# Designing a minibinder against GldH

The target is GldH, a gliding motility protein from Prolixibacteraceae; the sequence used may cover just one domain.

Target: MFEEYKTIDPAGWHKDSVASFTVEIQDVEPGHNLYMNIRNQGNYPNSNLWLFLEVQSPDGQVLTDTVEYTLAEKTGKWTGSGIGDLFDNQFLYRQNVRFEQAGEYRFLIRQGMRAKQLKGIHDIGLRVEKQK

Starting binder, 72 residues: SDDEITIRLRAPKPEDEDYDPPDLFEAVKPRVAAILRARGLDLDDYNKSITVEPAGDGRDLILTIRLRRRPQ

The two are predicted to dock like this:
Amino acid sequence: MFEEYKTIDPAGWHKDSVASFTVEIQDVEPGHNLYMNIRNQGNYPNSNLWLFLEVQSPDGQVLTDTVEYTLAEKTGKWTGSGIGDLFDNQFLYRQNVRFEQAGEYRFLIRQGMRAKQLKGIHDIGLRVEKQK
Amino acid sequence: SDDEITIRLRAPKPEDEDYDPPDLFEAVKPRVAAILRARGLDLDDYNKSITVEPAGDGRDLILTIRLRRRPQ
Repeated sequence: MFEEYKTIDPAGWHKDSVASFTVEIQDVEPGHNLYMNIRNQGNYPNSNLWLFLEVQSPDGQVLTDTVEYTLAEKTGKWTGSGIGDLFDNQFLYRQNVRFEQAGEYRFLIRQGMRAKQLKGIHDIGLRVEKQK
Repeated sequence: SDDEITIRLRAPKPEDEDYDPPDLFEAVKPRVAAILRARGLDLDDYNKSITVEPAGDGRDLILTIRLRRRPQ
């Protein structure tokens, strides 16, 4: 099981800043569930977050994906949970992924909003776990 | 199942070289919403991913939109 977080610069998440996660997959027989962890603060200015995701396989193949998660309901209530001004979200990105190769996978995540310096995202994380 | 839906759409390449996947999604959003509505579903209940590839004819893009219903 892999789970890591990257803390975003308090000055903001610059559009060119990459959150990078290196995941070692040793057992390719089971499927894996992939989760995106997002911890936002109350000053986050939007109800949603777009992310640009790149996944680099051990053989050099590259997959790209663009994802959008809802961080606030229409009522204005944050979807995340926590204490104080930090709101934790864990979103299922993909279920039962079959990795074709054992080895090192790199996940590169950038913010996909229009702001050059996006405020209010405290941490971005990735969780990869074997499916039972 | 309505918890996970995949929609593939063909759309023309924008003439602007500045397009990006969120802008492409906004352009096709009415089409996606209509498909869901015909099934009694609301796009606002779903988290979204979009993958963009050339259609091979030099003019069009293929958009693969994956929708995952948010837990309650």

The site lies mostly on β-strands. The target's stretch from T64 to T70 pairs with the binder's second strand through backbone hydrogen bonds. Target W50, F52 and R114 meet the binder's first helix, while target E73 and K74 offer charges in a loop.

All structures and changes in binding described here are computed, and none has been checked by experiment. Each mutant is made from, and compared with, the running best, which at first is the starting binder.

## 1. What does D23K+F25P do?

Predicted affinity falls sharply. In the binder's first helix, D23 forms a salt bridge with target R114, and F25 rests against target W50. The mutant cannot be placed reliably on the target. Lysine may repel R114 and proline may distort the helix, but their effects cannot be separated.

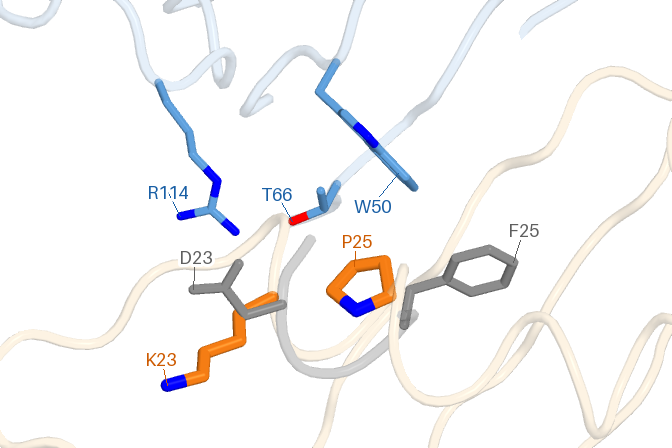
D23K+F25P near target W50, T66 and R114, with old side chains in gray, new ones in orange and target residues in blue. Here and below, any dashes link polar atoms that lie close in one sampled model; the description keeps to bonds found in a majority of the models.

## 2. How does K48H fare?

This mutant is expected to be a much weaker binder. Binder K48 pairs its backbone with target E68, lies against that residue and forms a salt bridge with it. With histidine, no dependable complex emerges. Being shorter and mostly uncharged, histidine probably cannot keep the bridge.

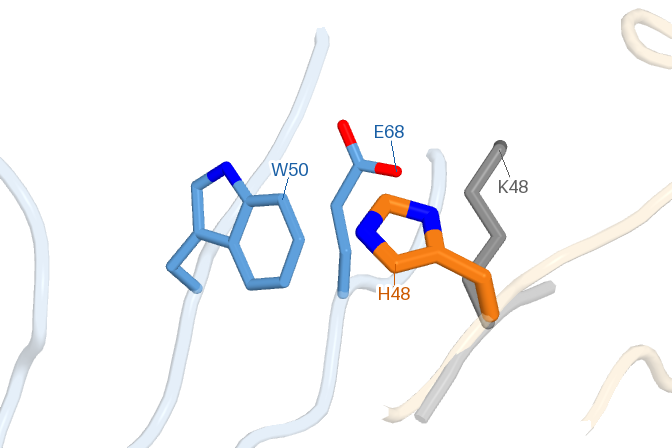
K48H laid onto the earlier design's pose, with target W50 and E68.

## 3. What follows from T51E?

The result is a large predicted loss. Binder T51 hydrogen-bonds to target D65, whereas the mutant's binding position is uncertain. Glutamate would put a negative charge beside that aspartate, so repulsion is a plausible cause.

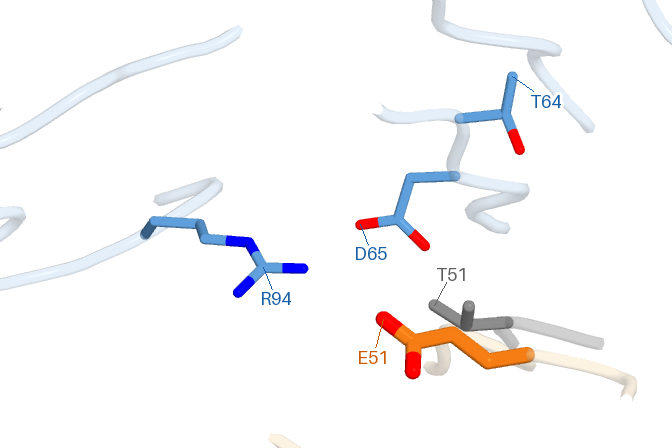
T51E with target T64, D65 and R94.

## 4. What happens with S49N?

The mutant is predicted to bind worse. Like serine, binder N49 touches target V67, and it adds a hydrogen bond to target D65. Binder D42 also gains a salt bridge to target K74. However, binder T51 loses its hydrogen bond to D65, and binder I50 stops packing against target T66. The new contacts may come at the expense of a better fit along the strand.

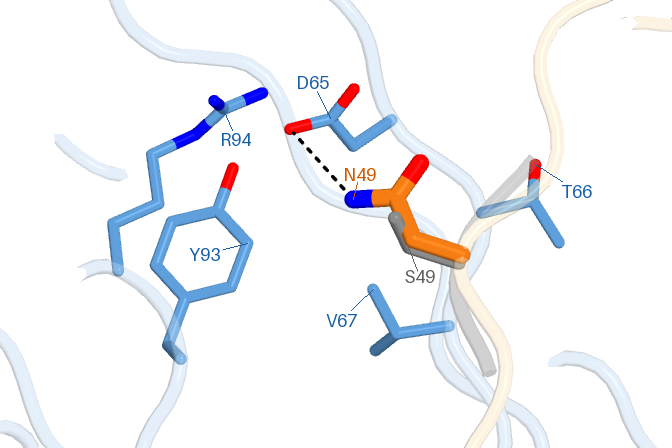
S49N with target D65, T66, V67 and Y93.

## 5. What is the effect of R70I?

The modelled interaction gets much weaker. R70, on the binder's third strand, lies against target T70, hydrogen-bonds to it and forms a salt bridge with target E73. Isoleucine keeps only the packing, which suggests that the polar contacts matter here.

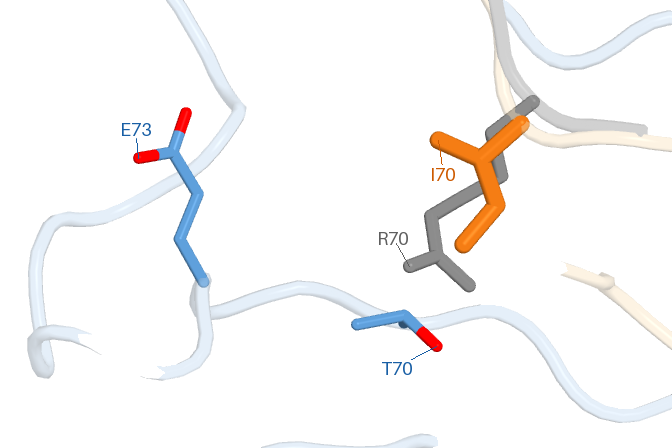
R70I beside target T70 and E73.

## 6. How does R70K compare?

Predicted affinity again falls steeply. Lysine retains the hydrogen bond to target T70 but loses the packing there and the bridge to target E73. Positive charge alone seems insufficient; arginine's reach and broad guanidinium group probably let it engage both residues.

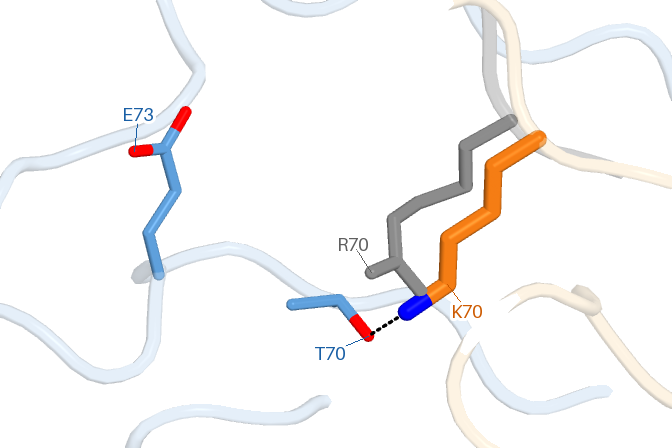
R70K beside target T70 and E73.

## 7. What does N47L+K48R do?

The pair is predicted to bind far worse. On the binder's second strand, N47 sits against target Y69 and hydrogen-bonds to the backbone of target T70, while K48 engages target E68. The mutant yields no trustworthy arrangement. Leucine's side chain cannot make that hydrogen bond, although this mutant alone cannot show which mutation is responsible.

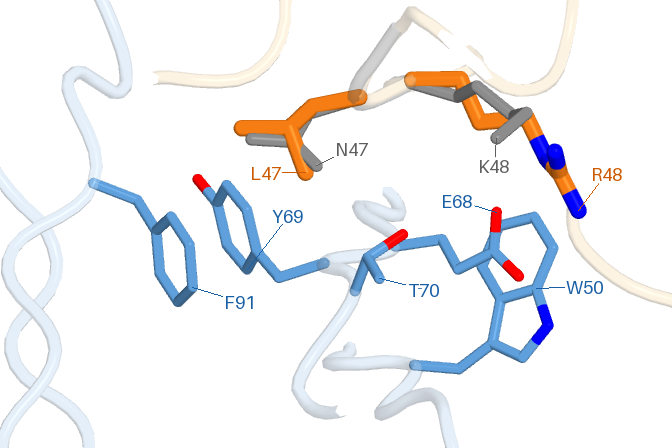
N47L+K48R laid onto the earlier design's pose, with target E68, Y69 and T70.

## 8. What comes of S49Q+I50M?

The modelled interaction gets weaker. Binder Q49 keeps serine's contact with target V67, adds packing against target D65 and Y93, and hydrogen-bonds to D65. Binder M50 preserves the backbone pairing with target T66, but neither it nor binder P22 now packs against that threonine. Either larger side chain could be disturbing the fit around T66.

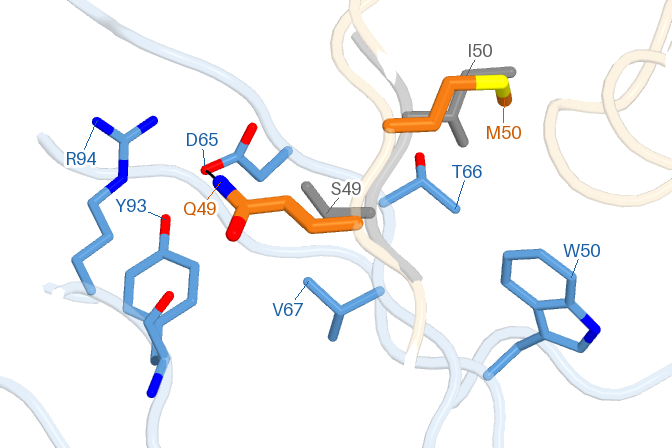
S49Q+I50M with target D65, T66, V67 and Y93.

## 9. How does K48R fare alone?

It brings a large predicted gain and becomes the running best. Binder R48 keeps the backbone hydrogen bond and salt bridge to target E68, while lysine's packing there disappears. Arginine may meet the carboxylate with better geometry, but the contacts do not explain a gain this large. The result points to N47L as the likely problem in mutant 7.

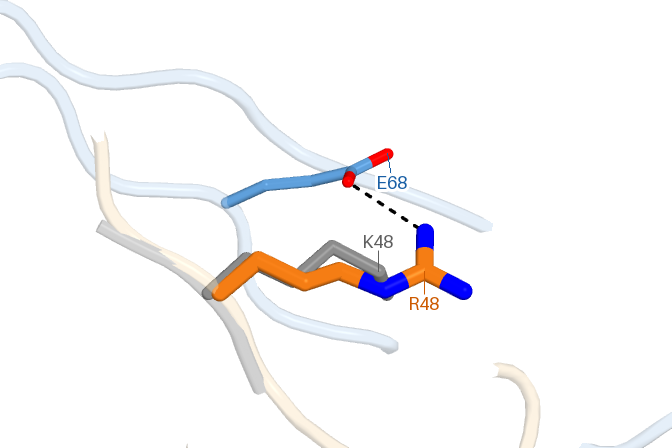
K48R beside target E68.

## 10. What happens with P22V+F25D?

Against the running best, now carrying K48R, predicted affinity falls sharply. Binder V22 still touches target W50 and F52 but loses proline's contact with target T66. Binder D25 stays against W50, placing a charge where an aromatic ring was, which is probably costly. Elsewhere, binder D20 gains contact with F52 and a bridge to target R114, while binder R66 loses its packing against target R94. Neither mutation is tested alone.

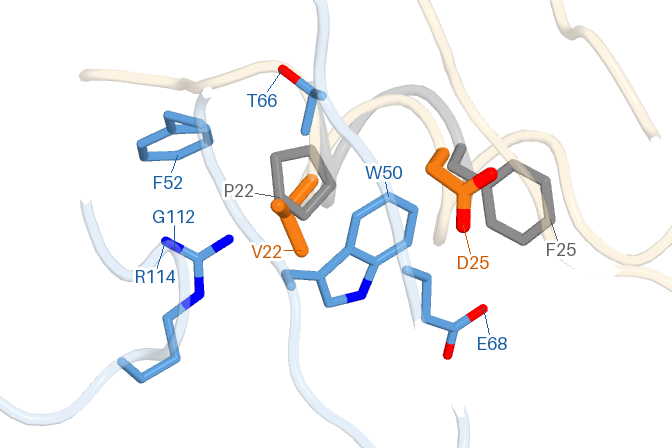
P22V+F25D with target W50, F52, T66 and R114.

## 11. What is the effect of I50H?

A much weaker binder is expected. Binder H50 keeps isoleucine's packing and backbone pairing with target T66, and adds contact with target W50 and a backbone hydrogen bond to target D65. Binder P21 and R48 gain packing against target F52 and E68 respectively, while binder T51 trades its hydrogen bond to D65 for packing. These contacts do not readily explain the loss; partly burying a polar ring may be unfavorable.

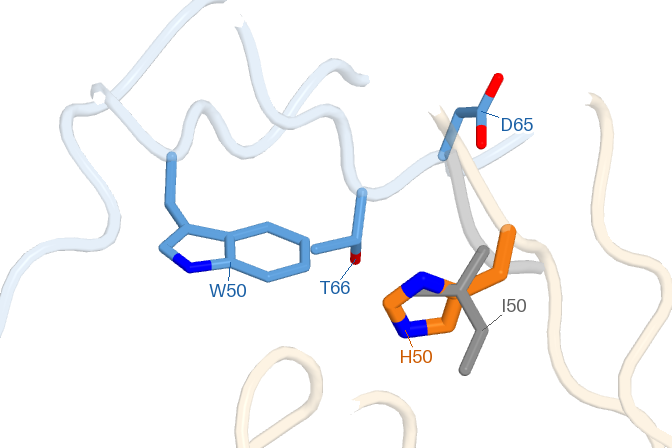
I50H with target W50, D65 and T66.

## 12. What follows from D23Q+S49Y?

The predicted loss is large. In the running best, binder D23 bridges to target R114 and binder S49 sits against target V67; the mutant has no reliable placement. Glutamine removes the charge, and tyrosine may crowd the paired strands. Either could account for the outcome.

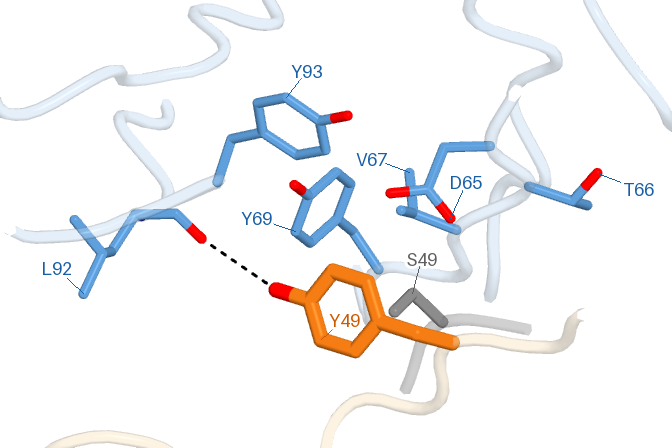
The S49Y mutation with target D65, V67, Y69 and Y93.

## 13. What does F25Y+E26H do?

Predicted affinity rises, and both mutations join K48R in the running best. Binder Y25 rests against target W50 as phenylalanine did. Binder E26 had no lasting target contact, and H26 only grazes W50. Binder I50 also stops packing against target T66. The helix may now suit the tryptophan's surroundings better, but the contacts give no clear reason, and neither mutation can take the credit alone.

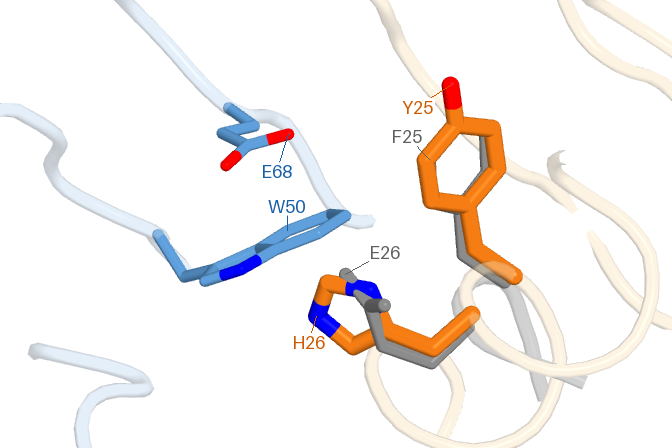
F25Y+E26H with target W50 and E68.

## 14. How does I50V compare?

It is predicted to bind worse than the new running best. At binder position 50, both isoleucine and valine touch target W50 and pair with the backbone of target T66. The unchanged contacts leave the loss unexplained, though valine, one carbon smaller, may fill the space less well.

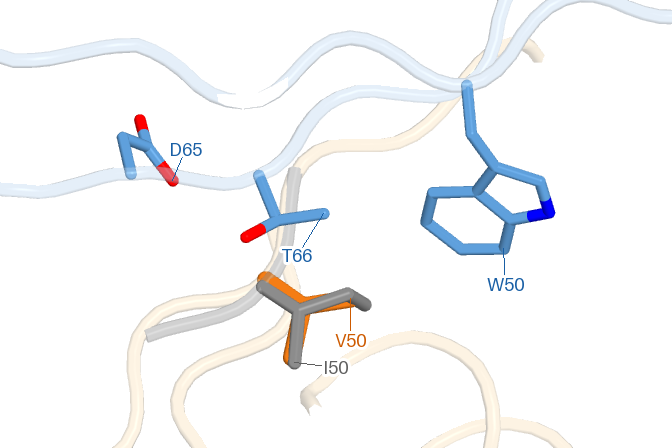
I50V with target W50, D65 and T66.

## 15. What happens with L67Q?

The modelled interaction gets far weaker. L67, on the binder's third strand, makes no persistent contact with the target, yet the mutant cannot be positioned with confidence. Its neighbors R66 and R68 face the target, so L67 probably points into the binder's core, where a polar glutamine could unsettle the fold.

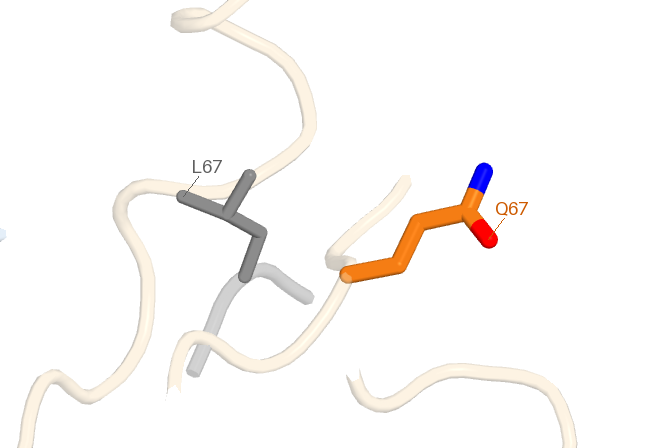
L67Q laid onto the earlier design's pose, with no target residue near enough to draw.

## 16. What comes of I50V+T51V?

Predicted affinity falls. Binder V50 keeps the contacts with target W50 and T66, and binder V51 lies against target D65, as threonine does in the running best. Binder R48 gains packing against target E68. Since I50V alone also gives a predicted loss, the contribution of T51V is unclear.

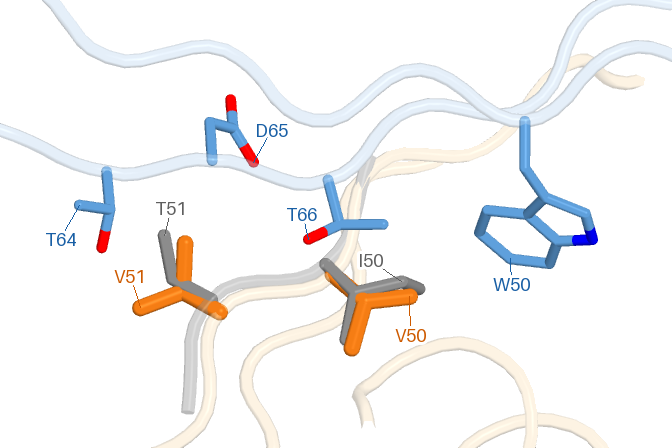
I50V+T51V with target W50, T64, D65 and T66.

## 17. How does D44E+R70A fare?

This mutant is expected to be a much weaker binder. In a binder loop, E44 preserves aspartate's salt bridge to target K74. Binder A70, however, gives up arginine's packing against target T70 and its bridge to target E73. Binder I50 also shifts its packing from target W50 to T66. R70A is the likelier cause, given mutants 5 and 6, but it is not isolated here.

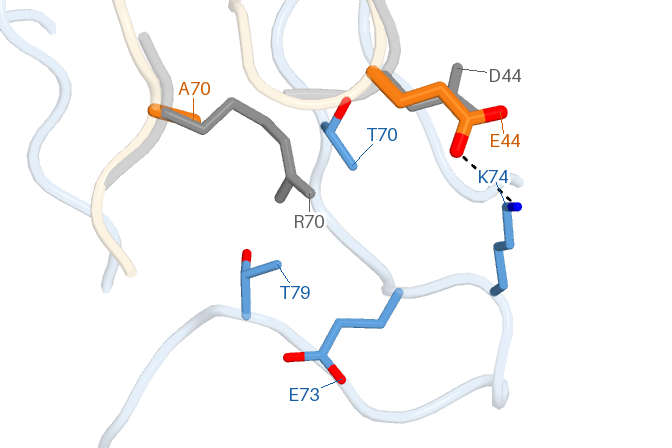
D44E+R70A with target T70, E73 and K74.

## What this target wants from a binder

The best design overall is mutant 13, which carries F25Y+E26H+K48R. It is predicted to bind far better than the starting binder, and its interface is modelled with confidence.

Final binder: SDDEITIRLRAPKPEDEDYDPPDLYHAVKPRVAAILRARGLDLDDYNRSITVEPAGDGRDLILTIRLRRRPQ

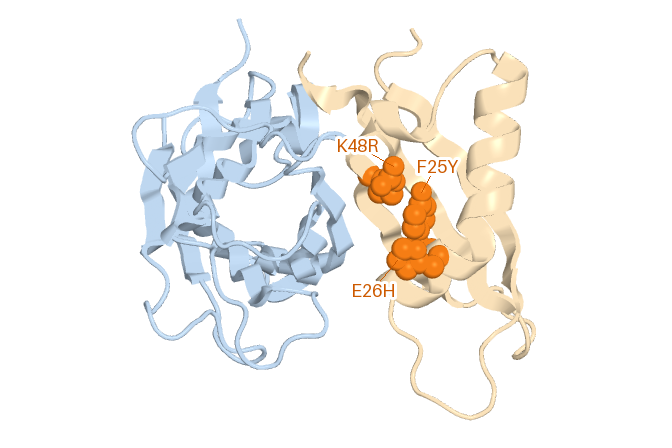
The final complex, with the target in pale blue, the binder in pale orange and side chains that differ from the start as orange spheres.

The predictions favor a binder strand that pairs with the backbone of target T66 and E68. Along it, they prefer asparagine at 47 to bond with the target backbone, arginine at 48 facing target E68, a small serine at 49, a hydrophobic isoleucine at 50 and an uncharged threonine at 51 beside target D65.

In the binder's helix, they favor P22 against target W50 and F52, and an aromatic ring at 25, best seen as Y25 together with H26. Complementary charges surround this center: binder D20 and D23 meet target R114, binder D44 meets target K74, and binder R70 meets target E73, a role lysine does not fill.

The predictions argue against larger side chains at binder position 49, a negative charge at 51, replacing I50 or R70, and a polar residue in place of L67. Extra contacts alone are a poor guide, since several mutants add them and still lose predicted affinity.